A binder to this site on the BON domain-containing protein of Geodermatophilus obscurus faced a problem of mixed chemistry. Arginines and a histidine, which invite polar partners, lay beside helical tryptophans, whose broad rings offer nonpolar surface. All structures and effects on binding described here were computed by a predictive model, not measured.

The target sequence was: MSEMSTDRSPELGQYEIRLEGRLHSRWAAWFDGMSLTNESDGTTVLSGPVVDQAALHGLLQKVRDAGLPLISVAQVDPPRPMCPAPSLADPSTHTGRST

The starting antibody Fv was: VH: DVQLQESGPSLVKPSQTLSLTCSVTGDSRSFNNWSWIRKFPGNRLEYMGYVLIDGIKGYNPSLKSRISITRDTSKNQYYLDLNSVTTEDTATYYCANDNLEYWGQGTLVTVSA VL: DIVLTQSPATLSVTPGNSVSLSCRASQSTNGDLHWYQQKSHESPRLLIKANSIRASGIPSRFSGSGSGTDFTLSINSVETEDFGMYFCQQEDPDADTFGGGTKLEIK

Backbone model:
């Protein structure tokens, strides 16, 4: 059987969550779907896509359970999807997408 | 202020199970995940394994058939069981937090007939 | 299975001089490399995390560098309290490994 086709693009876009302190790299598996980076300033950054509000709150609960102080939660503006050149489209329905 | 303390027998006979407890006191909410490490005579360190908050575990492959690491969150205690020990398991055993930043004082366990 | 080889095994130094300790991995590490100090009758103490970041409270005379397979711990102007064992450690999702250690001793 073919794999299920991928879902539509993540709907909340990319998030960056910053924690004070360092997490062992094994925590990356705990934060499914997120990249874990230990920064030179002594912070840990989790970054990646979040599919909906329930996933965001679940992720934040995992962050709380990791036990490091939460510094920030930010939605990073995703690259906007590229629309075909506007020379073809009615501007009234144009989404100003880029990628 | 967080303190870690290993406890358990200092002498275990070959073929028995070595069982140790790590007790955490102070502000332990920052330390939800734990590791066990041992130091052999001759100053060689060996990472033994870990347990995370939801019960996810990882063990050193060389110990995988003999080791169990568990936790009791209500007691803030973490446990090491090492089965079928031999004299080669004589070592100082340490518990530590997940990223190995905080360590207990260590407990020497001797395996001898 | 990543093997960490530390060299030299023993390093004798007069206080005030500077030293470098080597840690070499058998292949590129999957995670960061860390450095620990262990003095006689003490537990290991984290010195350097993530290749080059000093842990809290570690004097600036300690520094770490390197990437891939070659890593160095440097101690500028060694002090008498610095004598003891030094270990490198690499992260692995299932099991971390340690190097065999370098003993820093007074010359």
């Amino acid at each position: 059987m073919s794999e299920m086709s991928t879902d539509r693009s993540p709907e909340l876009g990319q998030y960056e969550i910053r924690l004070e302190g360092r997490l062992h790299s094994r925590w990356a598996a705990w934060f499914d779907g997120m990249s874990l980076t230990n920064e030179s300033d002594g912070t840990t950054v989790l970054s990646g896509p979040v599919v909906d509000q329930a996933a965001l709150h679940g992720l934040l609960q995992k962050v709380r359970d990791a036990g490091l102080p939460l510094i920030s939660v930010a939605q990073v503006d995703p690259p906007r999807p590229m629309c075909p050149a506007p020379s073809l489209a009615d501007p009234s329905t144009h989404t100003g997408r880029s990628t | 202020d967080v303190q870690l303390q290993e406890s358990g027998p200092s002498l275990v006979k070959p073929s028995q199970t070595l069982s140790l407890t790590c007790s955490v006191t102070g502000d332990s909410r920052s330390f939800n995940n734990w590791s066990w490490i041992r130091k052999f005579p001759g100053n060689r360190l060996e990472y033994m394994g870990y347990v995370l908050i939801d019960g996810i575990k990882g063990y050193n492959p060389s110990l995988k058939s003999r080791i169990s690491i568990t936790r009791d969150t209500s007691k803030n205690q973490y446990y090491l069981d090492l089965n079928s020990v031999t004299t080669e398991d004589t070592a100082t055993y340490y518990c530590a937090n997940d990223n190995l930043e905080y360590w207990g004082q260590g407990t020497l366990v001797t395996v001898s007939a | 299975d990543i093997v960490l080889t530390q060299s030299p095994a023993t390093l004798s130094v007069t206080p005030g001089n500077s030293v470098s300790l080597s840690c070499r991995a058998s292949q590129s590490t999957n995670g960061d490399l860390h450095w620990y100090q262990q003095k006689s009758h003490e537990s290991p103490r984290l010195l350097i995390k993530a290749n080059s970041i000093r842990a809290s409270g570690i004097p600036s005379r300690f520094s770490g560098s390197g990437s891939g397979t070659d890593f160095t711990l440097s101690i500028n102007s060694v002090e008498t309290e610095d004598f003891g064992m030094y270990f490198c450690q690499q992260e692995d999702p299932d099991a971390d490994t340690f190097g065999g250690g370098t003993k820093l001793e007074i010359k």

Numbering runs sequentially along each chain, and residues without a VH or VL label belong to the target. The starting design served as the initial running best.

The first step combined VH Tyr50 to Lys, VH Ile56 to Asn and VL Asp96 to Asn, and the predicted effect was negative. The original side chains had packed against Arg26, covered Trp30, and bridged Arg26 and His24, respectively. The variant could not be placed reliably, and no single mutation could be blamed.

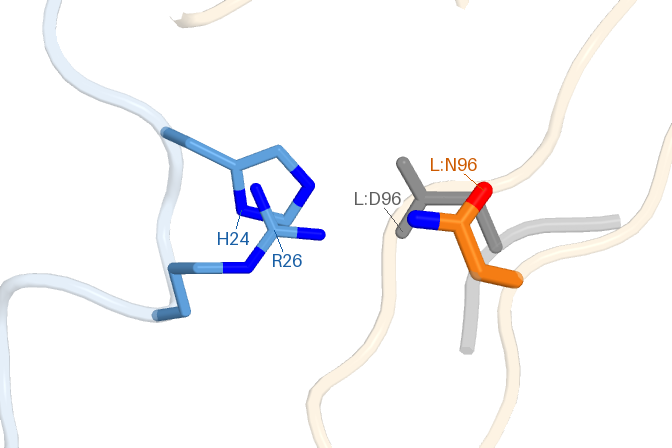
VL Asp96 to Asn is overlaid on the earlier pose near His24 and Arg26, with the old side chain gray, the new orange and target residues blue. Each close-up shows one of several predicted models, with close polar atoms joined by dashes; the text counts only contacts that most of the models share.

VH Ile56 to Leu, in CDR-H2, left predicted binding essentially unchanged. Leucine only grazed Trp30, where isoleucine had packed, but the looser fit carried no evident cost. Isoleucine stayed.

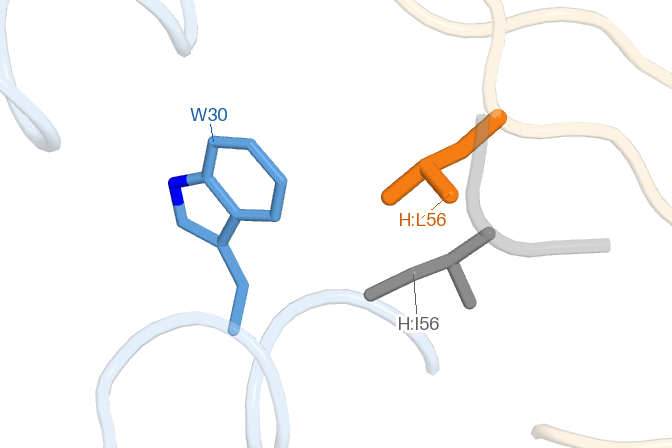
VH Ile56 to Leu is shown beside Trp30.

Shortening VL Glu91 to Asp, in CDR-L3, was also neutral in silico and was not kept. Aspartate remained against His24, adding a backbone hydrogen bond, but gave up the salt bridge to Arg22 and the hydrogen bonds to Ser25.

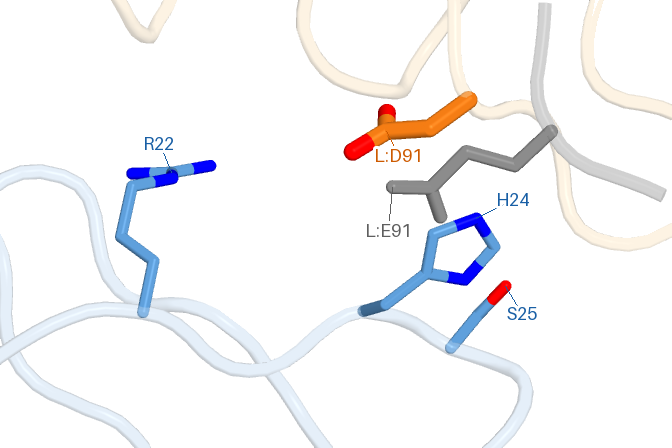
VL Glu91 to Asp is shown with Arg22, His24 and Ser25.

With VH Asn99 to Glu, the modelled interaction held steady. This CDR-H3 residue traded its contacts with Arg22 for packing on Leu23 and a hydrogen bond to the His24 backbone. The new acid formed no salt bridge and was dropped.

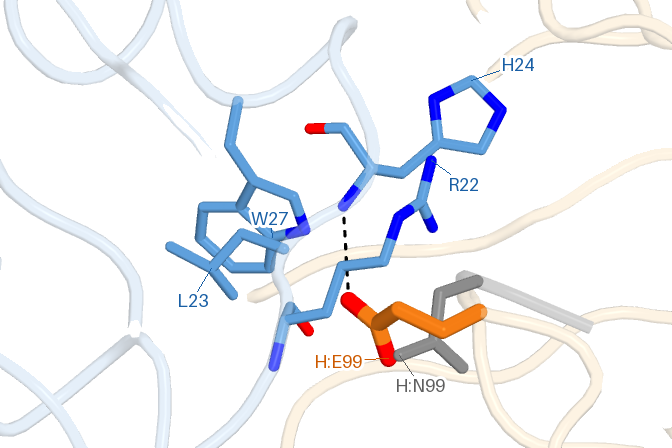
VH Asn99 to Glu is shown among Arg22, Leu23, His24 and Trp27.

VL Ile53 to Glu made little predicted difference and was set aside. Packing against Ser40 gave way to a faint touch on Gly42, suggesting that this CDR-L2 position contributed little.

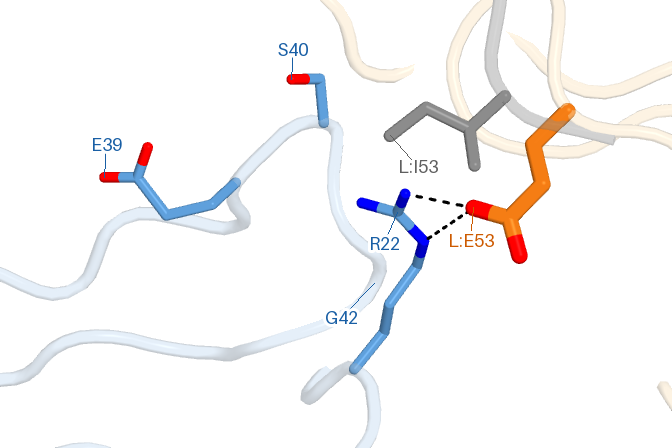
VL Ile53 to Glu is shown near Arg22, Glu39, Ser40 and Gly42.

Together, VL Lys49 to Ala, Glu91 to Val and Asp96 to Tyr gave a poorer predicted binder. The lysine had rested against Arg22, and the acids had paired with Arg22 and Arg26. No dependable pose emerged, plausibly because these arginines lost their countercharges at once.

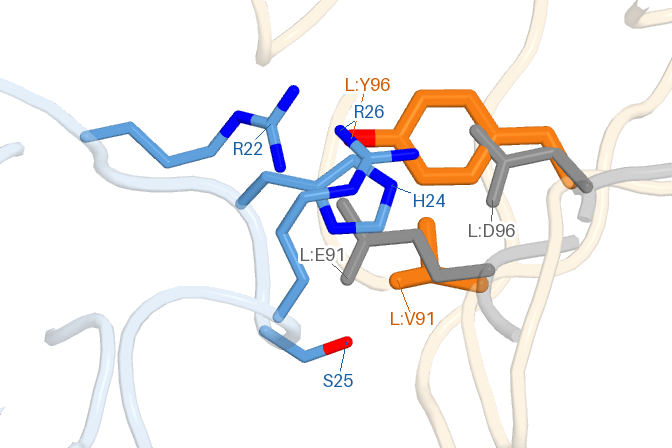
VL Glu91 to Val and Asp96 to Tyr are overlaid on the earlier pose with Arg22, His24, Ser25 and Arg26.

The next step joined VH Ser30 to Ala, VH Tyr50 to Ile and VL Pro93 to Phe, with no appreciable predicted effect. Isoleucine packed against Arg26 as tyrosine had, implying that an aromatic ring was dispensable here. The other positions remained marginal, and none of the mutations was retained.

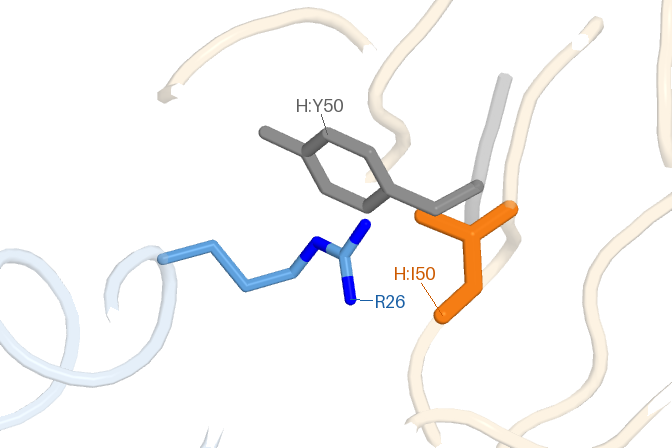
VH Tyr50 to Ile is shown against Arg26.

VH Asn33 to Arg, in CDR-H1, was predicted to destabilize the complex. Asparagine had nestled against Trp27, whereas the variant's placement was uncertain. A long cation may have been too bulky, or repelled by the target's arginines.

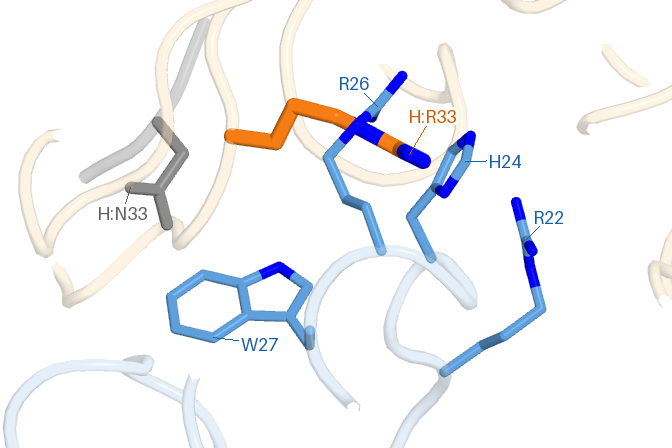
VH Asn33 to Arg is overlaid on the earlier pose with Arg22, His24, Arg26 and Trp27.

VH Ile56 to Phe outperformed the running best in silico and replaced it. The ring covered Ala29 as well as Trp30, while VH Leu52 and Asp54 also engaged Trp30. Broader coverage of the helix apparently outweighed the loss of some contacts with Arg22 and Ser40.

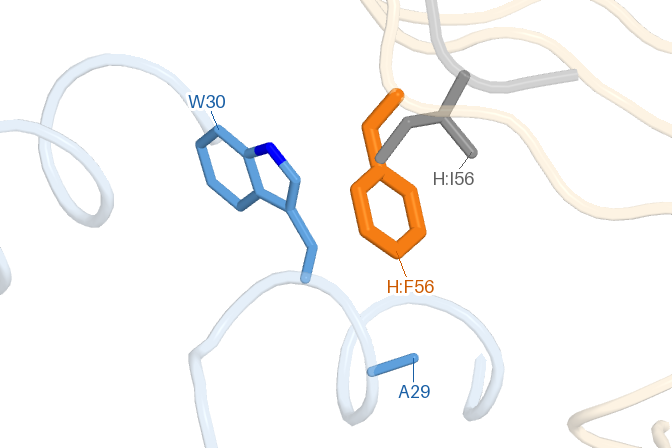
VH Ile56 to Phe is shown with Ala29 and Trp30.

On that background, VH Tyr50 to Asp made the modelled interaction much weaker, leaving no trustworthy pose. An acid might seem a natural partner for Arg26, but tyrosine had supplied a packing surface, which a small, strongly hydrated carboxylate probably could not replace.

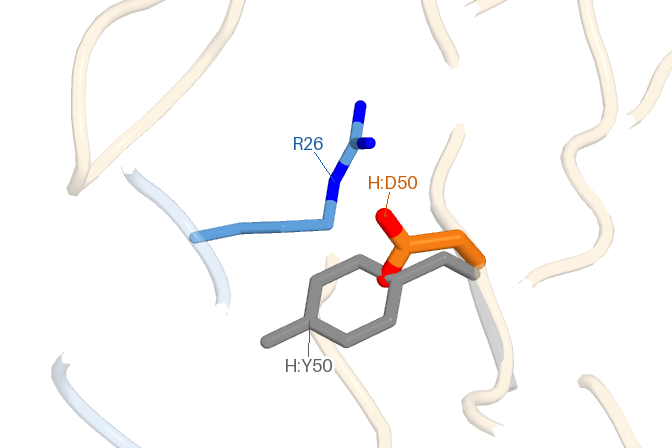
VH Tyr50 to Asp is overlaid on the earlier pose beside Arg26.

For VH Asp54 to Thr with VL Lys49 to Ser and VL Asp92 to Gly, the predicted effect was positive, and all were carried forward. The pose shifted. Threonine gave up aspartate's hydrogen bond to Trp30 but packed against both Trp27 and Trp30, perhaps helped by its methyl group. Serine met Arg22, which lysine had no longer held, while glycine merely brushed His24. Their individual contributions were not separable.

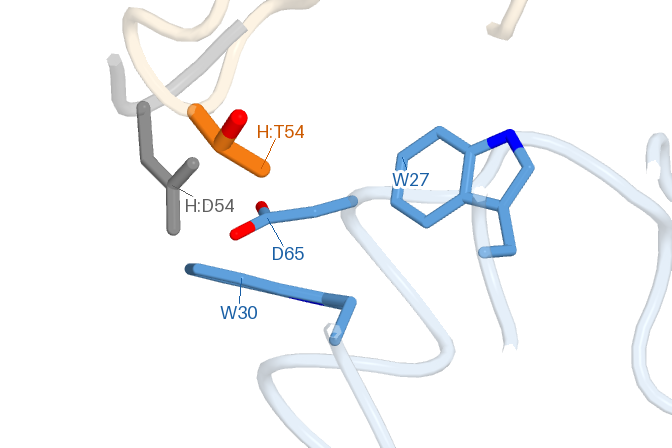
VH Asp54 to Thr is shown with Trp27, Trp30 and Asp65.

VH Leu52 to Trp underperformed badly in silico. The indole extended this CDR-H2 position's reach from Trp27 to Leu23 and Ala66, but the binder moved. VH Thr54 left the tryptophans and VH Asp98 lost its hydrogen bond to Trp27, so the added bulk seemed to cost its neighbors their fit.

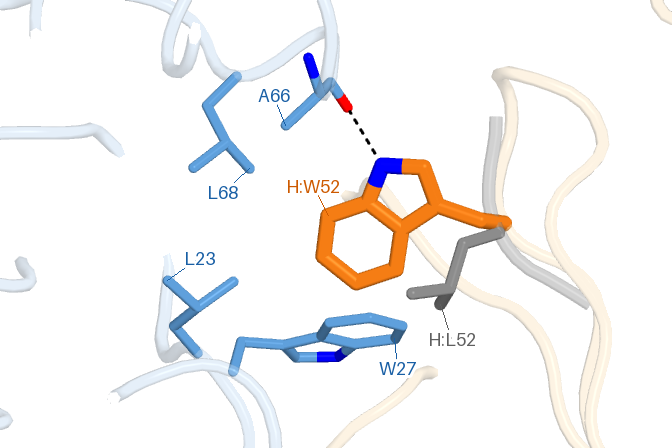
VH Leu52 to Trp is shown with Leu23, Trp27, Ala66 and Leu68, the old binder overlaid on the new pose.

Combining VH Asn33 to Asp, Ile53 to Lys and Asp98 to Leu produced a better predicted binder, which became the running best. In a shifted pose, VH Asp33 took over the hydrogen bond to Trp27 from VH Asp98, freeing the new leucine to pack on His24 and Arg26. The lysine, replacing an isoleucine that had only skimmed Asp65, lay against Trp27 and Ala66 and hydrogen-bonded to the latter's backbone. VH Asn99 let go of Arg22. The credit belonged to the set as a whole.

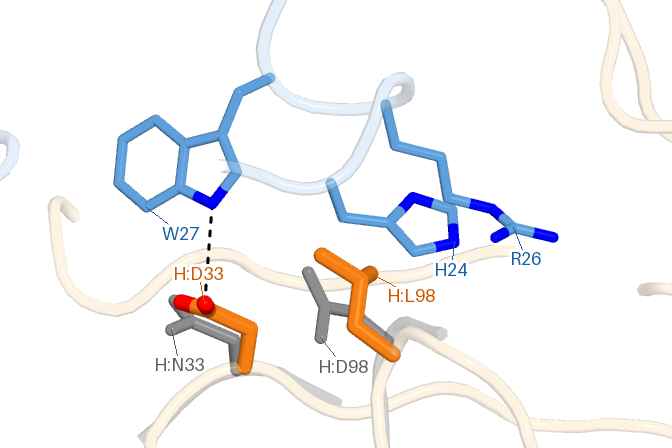
VH Asp98 to Leu and Asn33 to Asp are shown with His24, Arg26 and Trp27, the old binder overlaid on the new pose.

VH Tyr50 to Lys, Phe56 to His and Asn99 to His were together predicted to destabilize the complex severely. No convincing pose remained. Asparagine had hardly touched His24, so the likelier causes were the lost tyrosine contacts with Arg26 and the more polar ring facing Ala29 and Trp30.

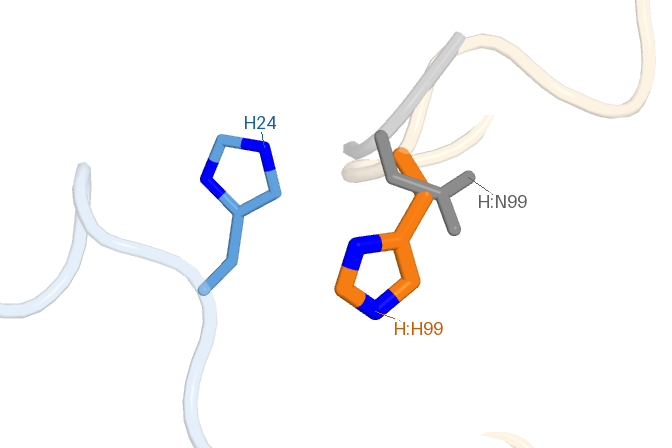
VH Asn99 to His is overlaid on the earlier pose near His24.

VH Phe56 to Leu had a strongly negative predicted effect, and the variant could not be confidently positioned. Leucine had earlier matched isoleucine, but the interface had since changed and apparently now relied on the flat ring spanning Ala29 and Trp30.

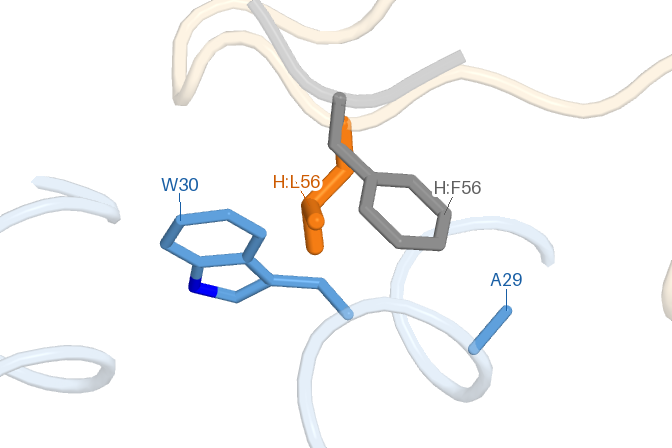
VH Phe56 to Leu is overlaid on the earlier pose with Ala29 and Trp30.

With VH Leu100 to Tyr, in CDR-H3, the modelled interaction grew stronger, and the mutation was kept. Leucine had made no lasting contact, and tyrosine only brushed His24. The benefit may have been indirect: VL Glu91 gained contacts with Ser25 and the VL Gly92 backbone bonded to Arg26, although VH Tyr47 and Leu98 lost hydrogen bonds to that arginine.

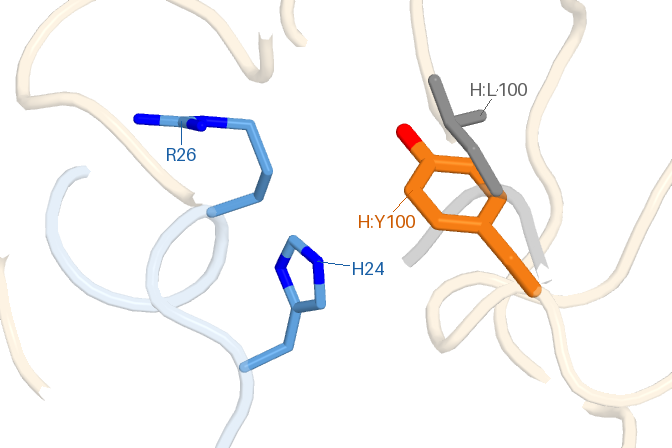
VH Leu100 to Tyr is shown with His24 and Arg26.

VH Arg29 to Ile, in CDR-H1, was predicted to stabilize the complex and was adopted. Neither side chain held the target, so direct contacts did not explain the gain. Elsewhere, VH Asp33 gained hydrogen bonding to Trp27 and the VL Ala95 backbone to Arg26, while VH Lys53 lost its bond to Ala66.

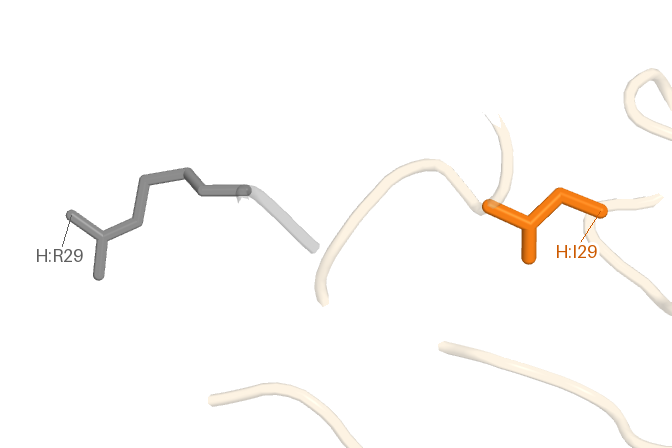
VH Arg29 to Ile is shown with the old binder overlaid on the new pose and no target residue close enough to draw.

This design was the best overall, a far better predicted binder than the start, with a confidently modelled interface. Its sequence was: VH: DVQLQESGPSLVKPSQTLSLTCSVTGDSISFNDWSWIRKFPGNRLEYMGYVLKTGFKGYNPSLKSRISITRDTSKNQYYLDLNSVTTEDTATYYCANLNYEYWGQGTLVTVSA VL: DIVLTQSPATLSVTPGNSVSLSCRASQSTNGDLHWYQQKSHESPRLLISANSIRASGIPSRFSGSGSGTDFTLSINSVETEDFGMYFCQQEGPDADTFGGGTKLEIK

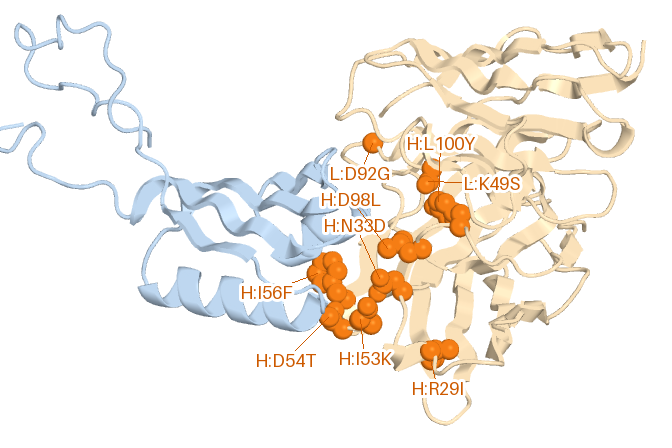
The final complex is shown with the target pale blue, the binder pale orange and side chains differing from the start as orange spheres.

The predictions favored a division of labor. On the helix, VH carried the interface, with Phe56 over Ala29 and Trp30, modestly sized Leu52 and Thr54 against the tryptophans, Lys53 along Trp27, and a short hydrogen-bond acceptor, Asp33, directed at the same ring. Arg26 was best served by uncharged packing from VH Tyr47, Tyr50 and Leu98, together with VL Asp96 and the CDR-L3 backbone. VL Asp32 and Glu91 supplied the countercharge for Arg22, although aspartate was tolerated at VL 91. Away from close contact, tyrosine was favored at VH 100 and isoleucine at VH 29. The changes to avoid were charge at VH 50, arginine at VH 33, tryptophan at VH 52, a return to an aliphatic residue at VH 56 and, probably, removal of both VL Glu91 and Asp96.